Q: What surface does the nanobody cover on its target, a DUF6306 domain-containing protein from a Desulfobacteraceae bacterium?

The target is: MSKIDTNTFLDFYNMLLEAERAGVTVLSEMNKQVGDQRLKPILEKFLRDEGVNCRILVSLIHDLNAEPSDKTGAFVDKIRALDNLDEKIQLLIRGQEWVARKIREFQSHLPAGSAFLFMDAIKVQHEENVDTLKKYFNR

The starting nanobody is: QVQLQESGGGLVQPGGSLRLSCAASGSISSFRFLGWYRQPPGKQREWVATISRSGVGLYADSVKGRFAISRDNAKNTVYLQMNDLKPEDTAVYYCNASRFGNDSWGQGTQVTVSS

Here is the predicted structure of the unmutated complex.
Amino acid sequence: MSKIDTNTFLDFYNMLLEAERAGVTVLSEMNKQVGDQRLKPILEKFLRDEGVNCRILVSLIHDLNAEPSDKTGAFVDKIRALDNLDEKIQLLIRGQEWVARKIREFQSHLPAGSAFLFMDAIKVQHEENVDTLKKYFNR
Amino acid sequence: QVQLQESGGGLVQPGGSLRLSCAASGSISSFRFLGWYRQPPGKQREWVATISRSGVGLYADSVKGRFAISRDNAKNTVYLQMNDLKPEDTAVYYCNASRFGNDSWGQGTQVTVSS
Repeated sequence: MSKIDTNTFLDFYNMLLEAERAGVTVLSEMNKQVGDQRLKPILEKFLRDEGVNCRILVSLIHDLNAEPSDKTGAFVDKIRALDNLDEKIQLLIRGQEWVARKIREFQSHLPAGSAFLFMDAIKVQHEENVDTLKKYFNR
Repeated sequence: QVQLQESGGGLVQPGGSLRLSCAASGSISSFRFLGWYRQPPGKQREWVATISRSGVGLYADSVKGRFAISRDNAKNTVYLQMNDLKPEDTAVYYCNASRFGNDSWGQGTQVTVSS
């Protein structure tokens, strides 16, 4: 197994940070427009969690003596281009799945410690979010 | 959105080798990670390998030590060298380039490992 260099860790954390920032923006905008009383608290919880995840990722990047990316992922534009709520929720599900998949692929290469534990927690959170959103469609 | 085309699949005996190529329609140099996945018959698609911009390869446990991923940014190509192939490596192999919310997949190339 190749030793993972600092730049590969930074690329991983920044990729996730940009994704979580996109999530914060999208969820904030959707929460202002959603009237559905079942959906609104779900999106509020996701928004709070993704805000915390951004802070975690910034901290991990700082621990590597680097500055975090200032970018937000292009996912925001994709959500904004959709006309209806069901399409936005389906794209949100795919975004949550994407984050969980990227962490699953990378985490076995993380050393034991806080970074591994934080990545595992974010992964599980996103897997649970997928389940929650799918159940919303099944009402 | 980048377009991807896999090649190099085929029929090979157990213990044999194949090299898969993935040609991209545009620059791959800005992608932080590029990867290979596979879909065995009757199973879900599974991750095989990922390569970072600095050339670090990450591998699923089932292929570690047998497969090697590489990238050539000048040719906009990702490779998967597969050695010591086993019947369980039989699958359609897919190249992947993605940014959050936007996966690009190739059409796939069939690898069949059979005596």

A: It covers a mostly helical face, where hydrophobic side chains lie among charged ones. All structures and binding outcomes here are computed predictions, not measurements. Numbering runs sequentially along each chain, without an antibody scheme. Changed residues belong to the nanobody, and their partners to the target.

Q: What does isoleucine in place of Leu58 do?

A: In CDR2, Leu58 rests against the target's Ile4, Phe106 and His109. The change is expected to hurt. Isoleucine keeps the latter two but loses Ile4, perhaps because it branches closer to the backbone.

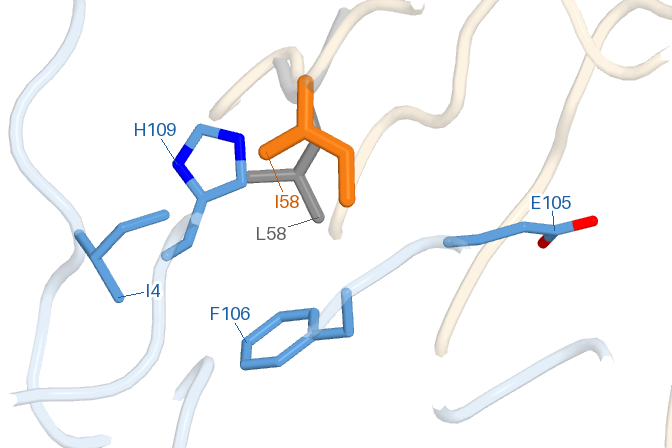
Isoleucine (orange) in place of Leu58 (gray), with the target's Ile4, Glu105, Phe106 and His109 in blue. These views use one predicted model apiece and draw its polar contacts as dashes; a bond that most other predictions lack is treated as absent in the text.

Q: And valine in place of Leu58?

A: Compared with leucine on that three-residue patch, predicted affinity decreases. Valine still touches all three, so the contacts alone don't explain it; a shorter side chain may fit less snugly.

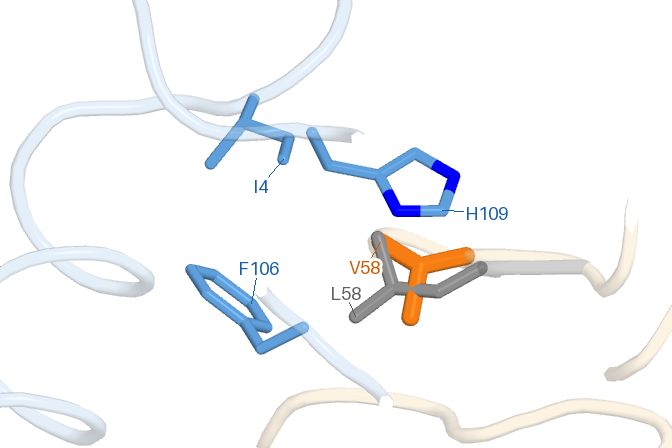
Valine in place of Leu58, with target Ile4, Phe106 and His109.

Q: What about tyrosine in place of Ser52?

A: This CDR2 serine touches and hydrogen-bonds to Thr8. Computed binding goes down. Tyrosine reaches Thr8 and Phe106 but lacks that bond. The nanobody's Thr50 gains a bond to Glu105, while its Phe33 trades Thr8, Asp11 and Phe106 for Lys102, suggesting that the new ring crowds it.

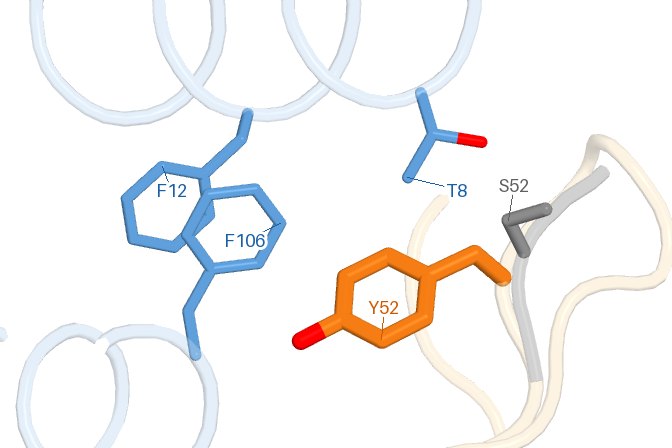
Tyrosine in place of Ser52, with target Thr8, Phe12 and Phe106.

Q: How does glycine in place of Leu58 fare?

A: It removes the side chain touching Ile4, Phe106 and His109, and predicted affinity decreases sharply. No reliable bound arrangement emerges, plausibly because the patch loses its cover and the backbone loosens.

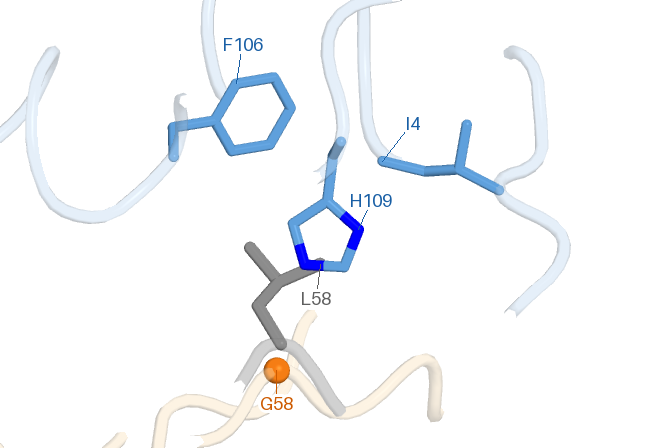
Glycine in place of Leu58, with target Ile4, Phe106 and His109.

Q: And asparagine in place of Leu58?

A: Leucine meets those same three residues with a nonpolar side chain, and swapping it is expected to hurt badly. Asparagine retains only His109, adding hydrogen bonds to Ser108 and the Glu105 backbone. These apparently cannot replace hydrophobic packing.

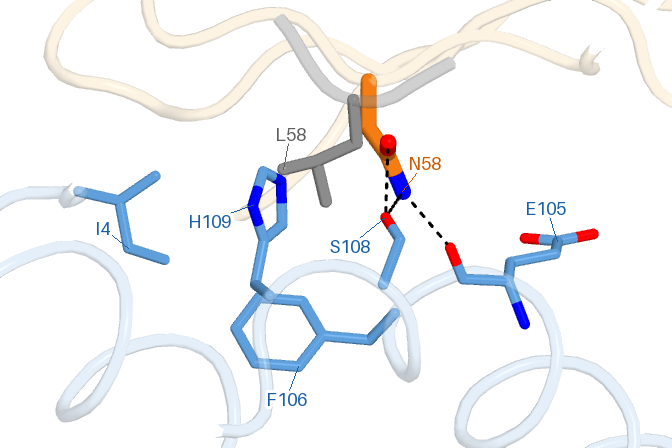
Asparagine in place of Leu58, with target Ile4, Glu105, Phe106, Ser108 and His109.

Q: What happens with phenylalanine in place of Arg32?

A: Arg32, in CDR1, forms salt bridges with Asp11 and Glu18. Computed binding goes down. The ring lies against both, plus Asn14 and Met15, and the nanobody's Arg99 gains a backbone bond to Trp98. Losing the charge beside two acids probably outweighs those gains.

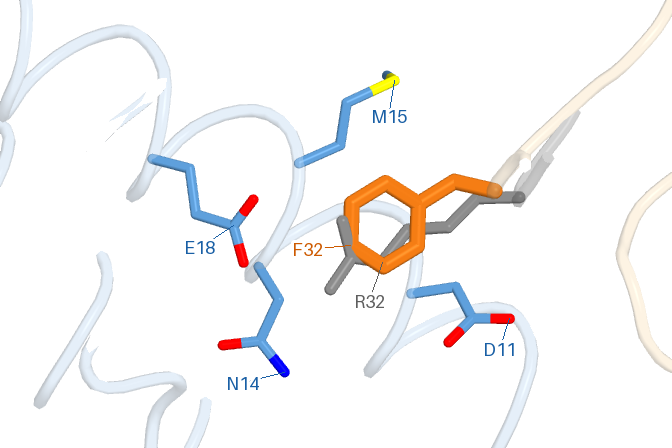
Phenylalanine in place of Arg32, with target Asp11, Asn14, Met15 and Glu18.

Q: What about valine in place of Phe100?

A: This CDR3 ring contacts Ala19, Ala22, Phe75, Gly95, Trp98 and Val99. Predicted affinity increases, and this design becomes the parent. Valine keeps Ala19 and otherwise shifts to Met15, Glu18 and Gly73. The smaller side chain may let the loop settle more comfortably.

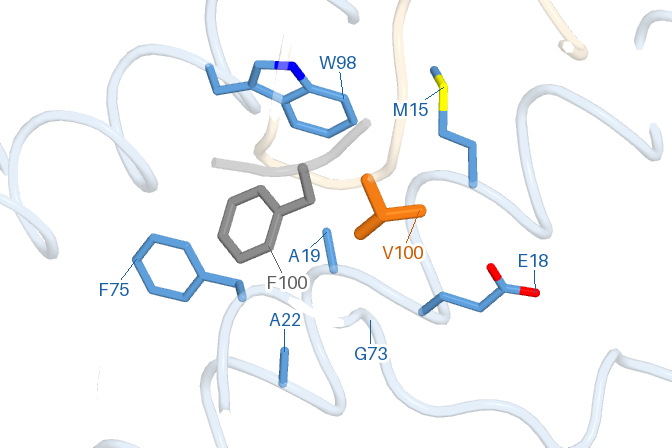
Valine in place of Phe100, with target Met15, Glu18, Ala19, Ala22, Gly73, Phe75 and Trp98.

Q: How does tyrosine in place of Phe33 compare?

A: Phe33, in CDR1, nestles among Thr8, Asp11, Phe12, Met15 and Phe106. The change is expected to hurt. Tyrosine keeps them all and hydrogen-bonds to the backbone of Thr8 and Phe12. Burying its hydroxyl may cost more than those bonds return.

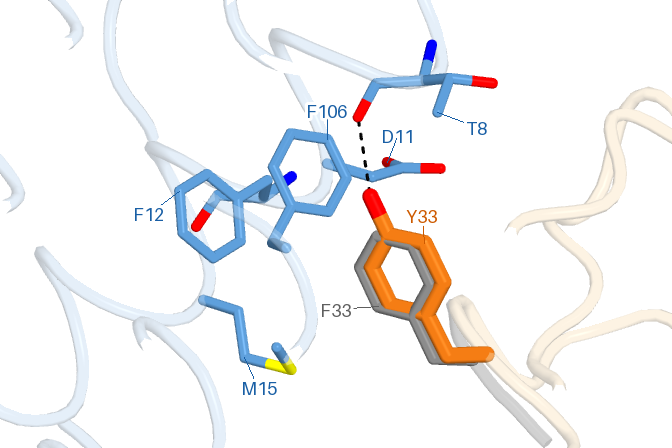
Tyrosine in place of Phe33, with target Thr8, Asp11, Phe12, Met15 and Phe106.

Q: And isoleucine in place of Asp103?

A: In the parent, this CDR3 aspartate hydrogen-bonds to Trp98 and pairs with Arg101. Computed binding goes down steeply, and the nanobody cannot be placed with confidence. Isoleucine's side chain can make neither interaction, which likely removes an anchor.

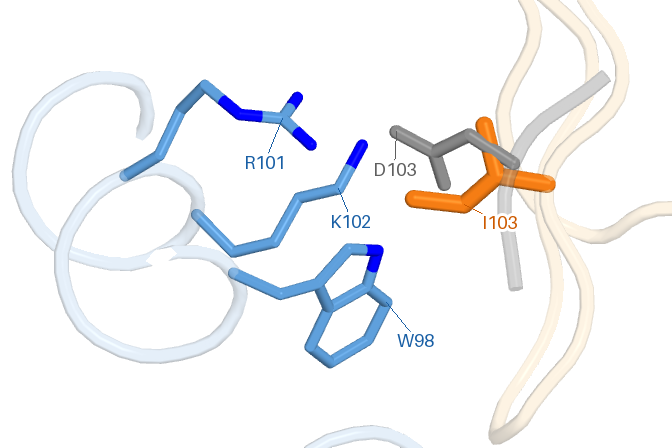
Isoleucine in place of Asp103, overlaid on the parent's pose, with target Trp98, Arg101 and Lys102.

Q: What does leucine in place of Ser54 do?

A: Ser54, in CDR2, hydrogen-bonds to Asp5 and Thr8. Predicted affinity decreases greatly. Leucine touches only Asn7. The nanobody's Ser98 gains contact with Trp98, but its Arg32, Val56 and Tyr59 lose Met15, Ile4 and His109, respectively. Bulk at this polar spot seems to unseat neighboring contacts.

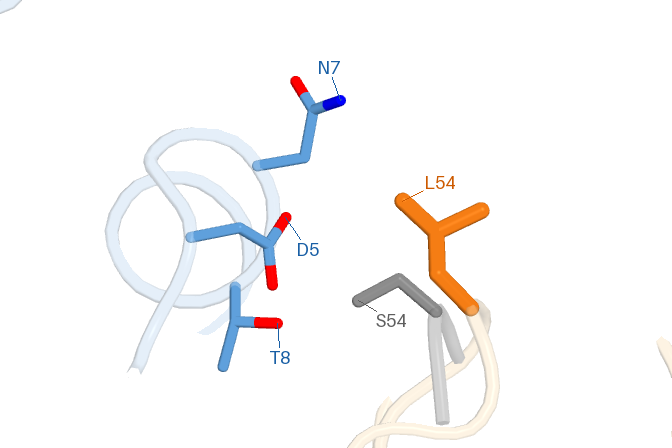
Leucine in place of Ser54, with target Asp5, Asn7 and Thr8.

Q: What about isoleucine in place of Leu58, now alongside Val100?

A: Leucine still touches Ile4, Phe106 and His109. Computed binding is about unchanged, and the parent stays. Ile4 drops away again, as does the backbone bond from the nanobody's Tyr59 to His109. The contacts don't explain why this parent tolerates it.

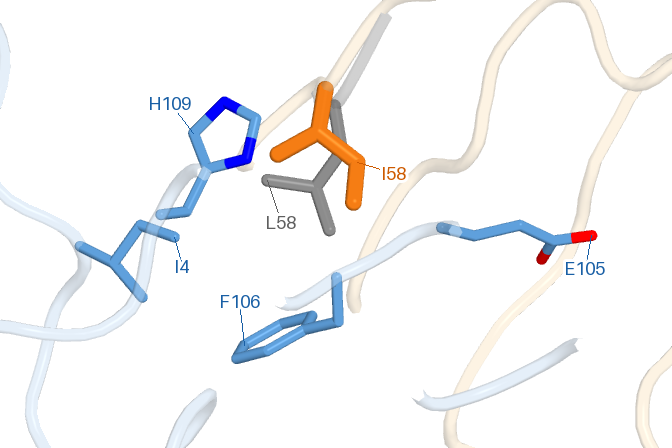
Isoleucine in place of Leu58, with target Ile4, Glu105, Phe106 and His109.

Q: And aspartate in place of Asn102?

A: Asn102, in CDR3, touches and hydrogen-bonds to Lys78. The change is expected to help, and joins Val100 in the new parent. Aspartate forms salt bridges with Lys78 and Arg94. The nanobody's Arg99 gains a backbone bond to Trp98, while its Tyr59 loses the one to His109. Complementing two positive charges probably contributes.

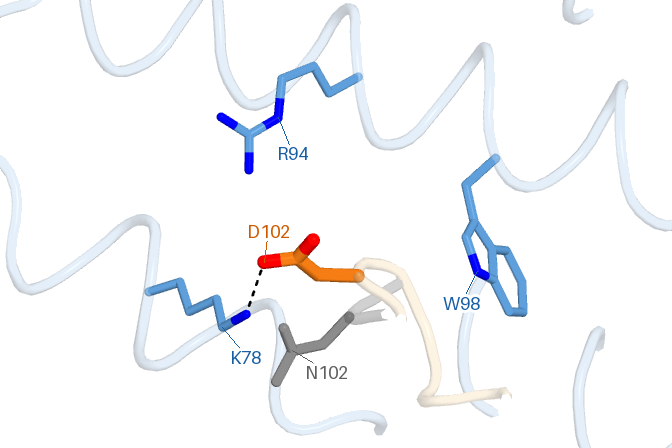
Aspartate in place of Asn102, with target Lys78, Arg94 and Trp98.

Q: What happens with tyrosine in place of Asp102?

A: The aspartate pairs with Lys78 and Arg94. Predicted affinity holds roughly steady, so Asp102 stays. Tyrosine lies against Lys78, and its backbone bonds to Trp98 instead of the nanobody's Arg99 doing so. Packing may compensate for the salt bridges, so charge seems not to be essential here.

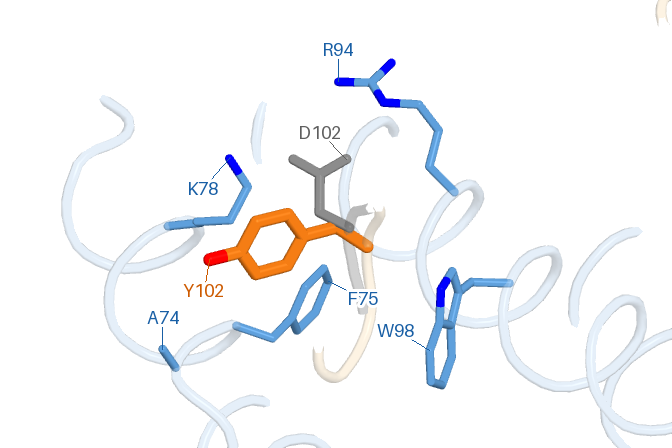
Tyrosine in place of Asp102, with target Ala74, Phe75, Lys78, Arg94 and Trp98.

Q: How does aspartate in place of Arg53 fare?

A: Arg53, in CDR2, forms a salt bridge with Asp11. Computed binding goes far down. Two negative charges now sit close together, and repulsion is the likely cause. Other contacts shift too, with the nanobody's Val100 leaving Glu18 and Gly73 for Phe75 and Gly95.

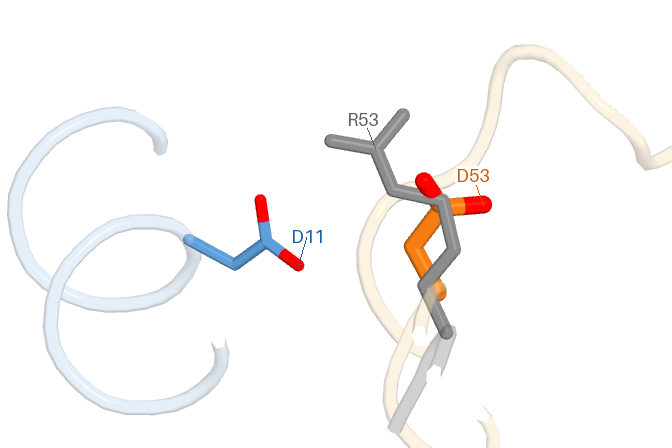
Aspartate in place of Arg53, with target Asp11.

Q: What about leucine in place of Tyr59?

A: This CDR2 tyrosine only grazes His109. The change is expected to make little difference and is not kept. Leucine's contact is equally faint, suggesting that this side chain contributes little.

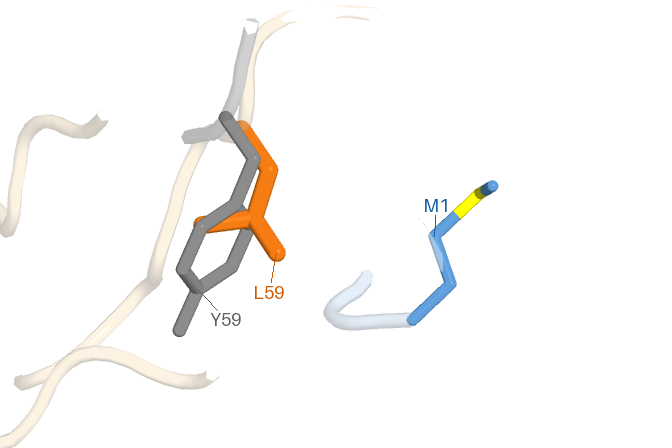
Leucine in place of Tyr59, with target Met1.

Q: And isoleucine in place of Leu58, with both Val100 and Asp102 present?

A: Leucine covers Ile4, Phe106 and His109 as before. Predicted affinity scarcely moves, and leucine stays. Isoleucine again misses Ile4, so that contact appears dispensable in this parent.

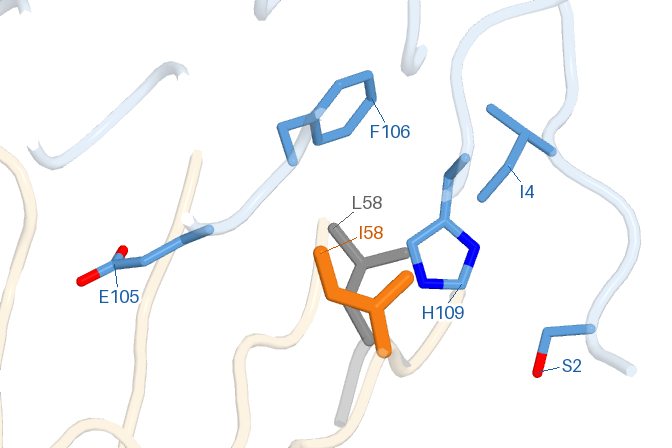
Isoleucine in place of Leu58, with target Ser2, Ile4, Glu105, Phe106 and His109.

Q: What does serine in place of Gly101 do?

A: This CDR3 glycine lightly brushes Phe75, Gly95 and Trp98. Computed binding stays about level, so glycine remains. Serine settles against Phe75 while the nanobody's Asp102 loses its packing against Lys78, possibly an even trade.

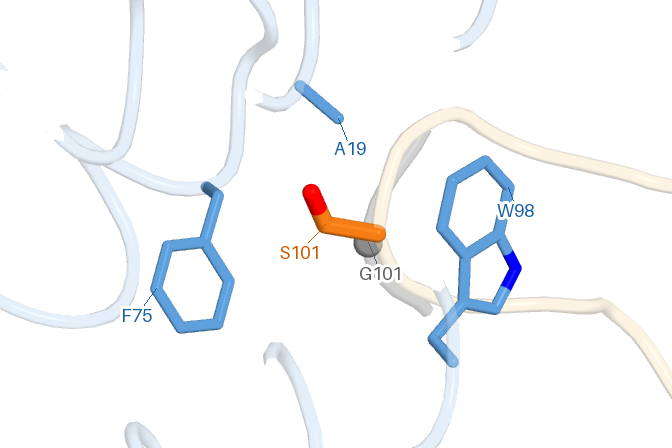
Serine in place of Gly101, with target Ala19, Phe75 and Trp98.

Q: And leucine in place of Arg32?

A: In this parent, Arg32 pairs with Asp11 and Glu18 and also touches Asn14 and Met15. The change is expected to hurt severely. Leucine reaches only Asp11. As with phenylalanine, the lost charge probably matters, and here most of the packing goes too.

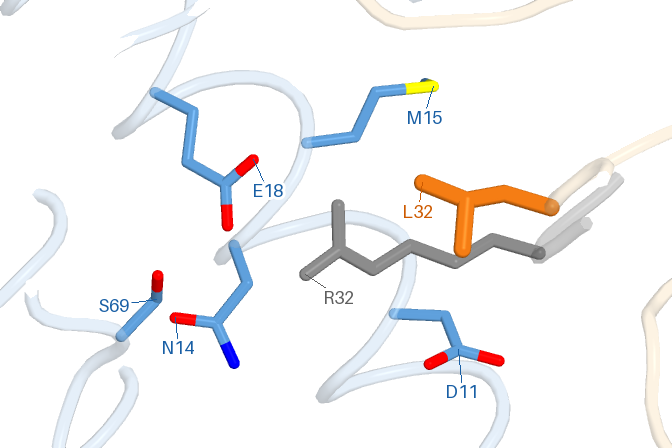
Leucine in place of Arg32, with target Asp11, Asn14, Met15, Glu18 and Ser69.

Q: Which design is best overall?

A: The one with valine in place of Phe100 and aspartate in place of Asn102. Its predicted affinity is far above the starting design's, and its interface is modelled with confidence.

Its sequence is: QVQLQESGGGLVQPGGSLRLSCAASGSISSFRFLGWYRQPPGKQREWVATISRSGVGLYADSVKGRFAISRDNAKNTVYLQMNDLKPEDTAVYYCNASRVGDDSWGQGTQVTVSS

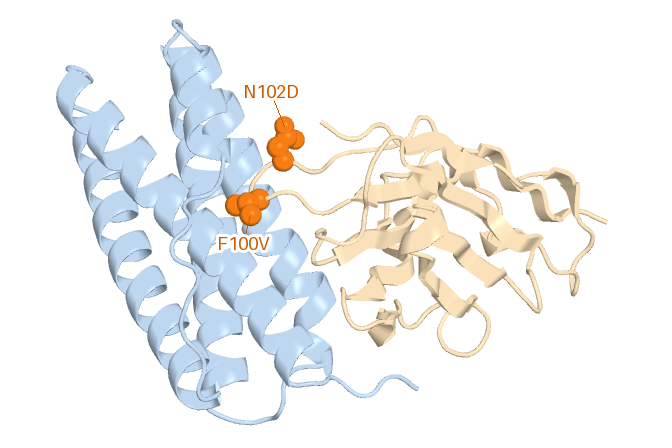
The final complex, with the target pale blue, the nanobody pale orange, and its changed Val100 and Asp102 side chains as orange spheres.

Q: So what does this target want from a binder?

A: The predictions favor matching its charges: binder arginines at 32 and 53 facing the target's Asp11, with Arg32 also reaching Glu18, and aspartate at 103 facing its Arg101 and Lys102. At binder position 102, beside the target's Lys78 and Arg94, aspartate is favored over asparagine, though tyrosine does about as well.

They also favor phenylalanine at 33, leucine at 58 (or isoleucine, once Val100 is present), compact valine at 100, and small hydrogen-bonding serines at 52 and 54 by the target's Thr8. Positions 59 and 101 each tolerate the one alternative tried.

The things to avoid are negative charge at 53, hydrophobic replacements at 32 or 103, bulk at 52 or 54, a hydroxyl on the ring at 33, and a smaller or polar residue at 58. Extra contacts or hydrogen bonds alone do not ensure stronger predicted binding.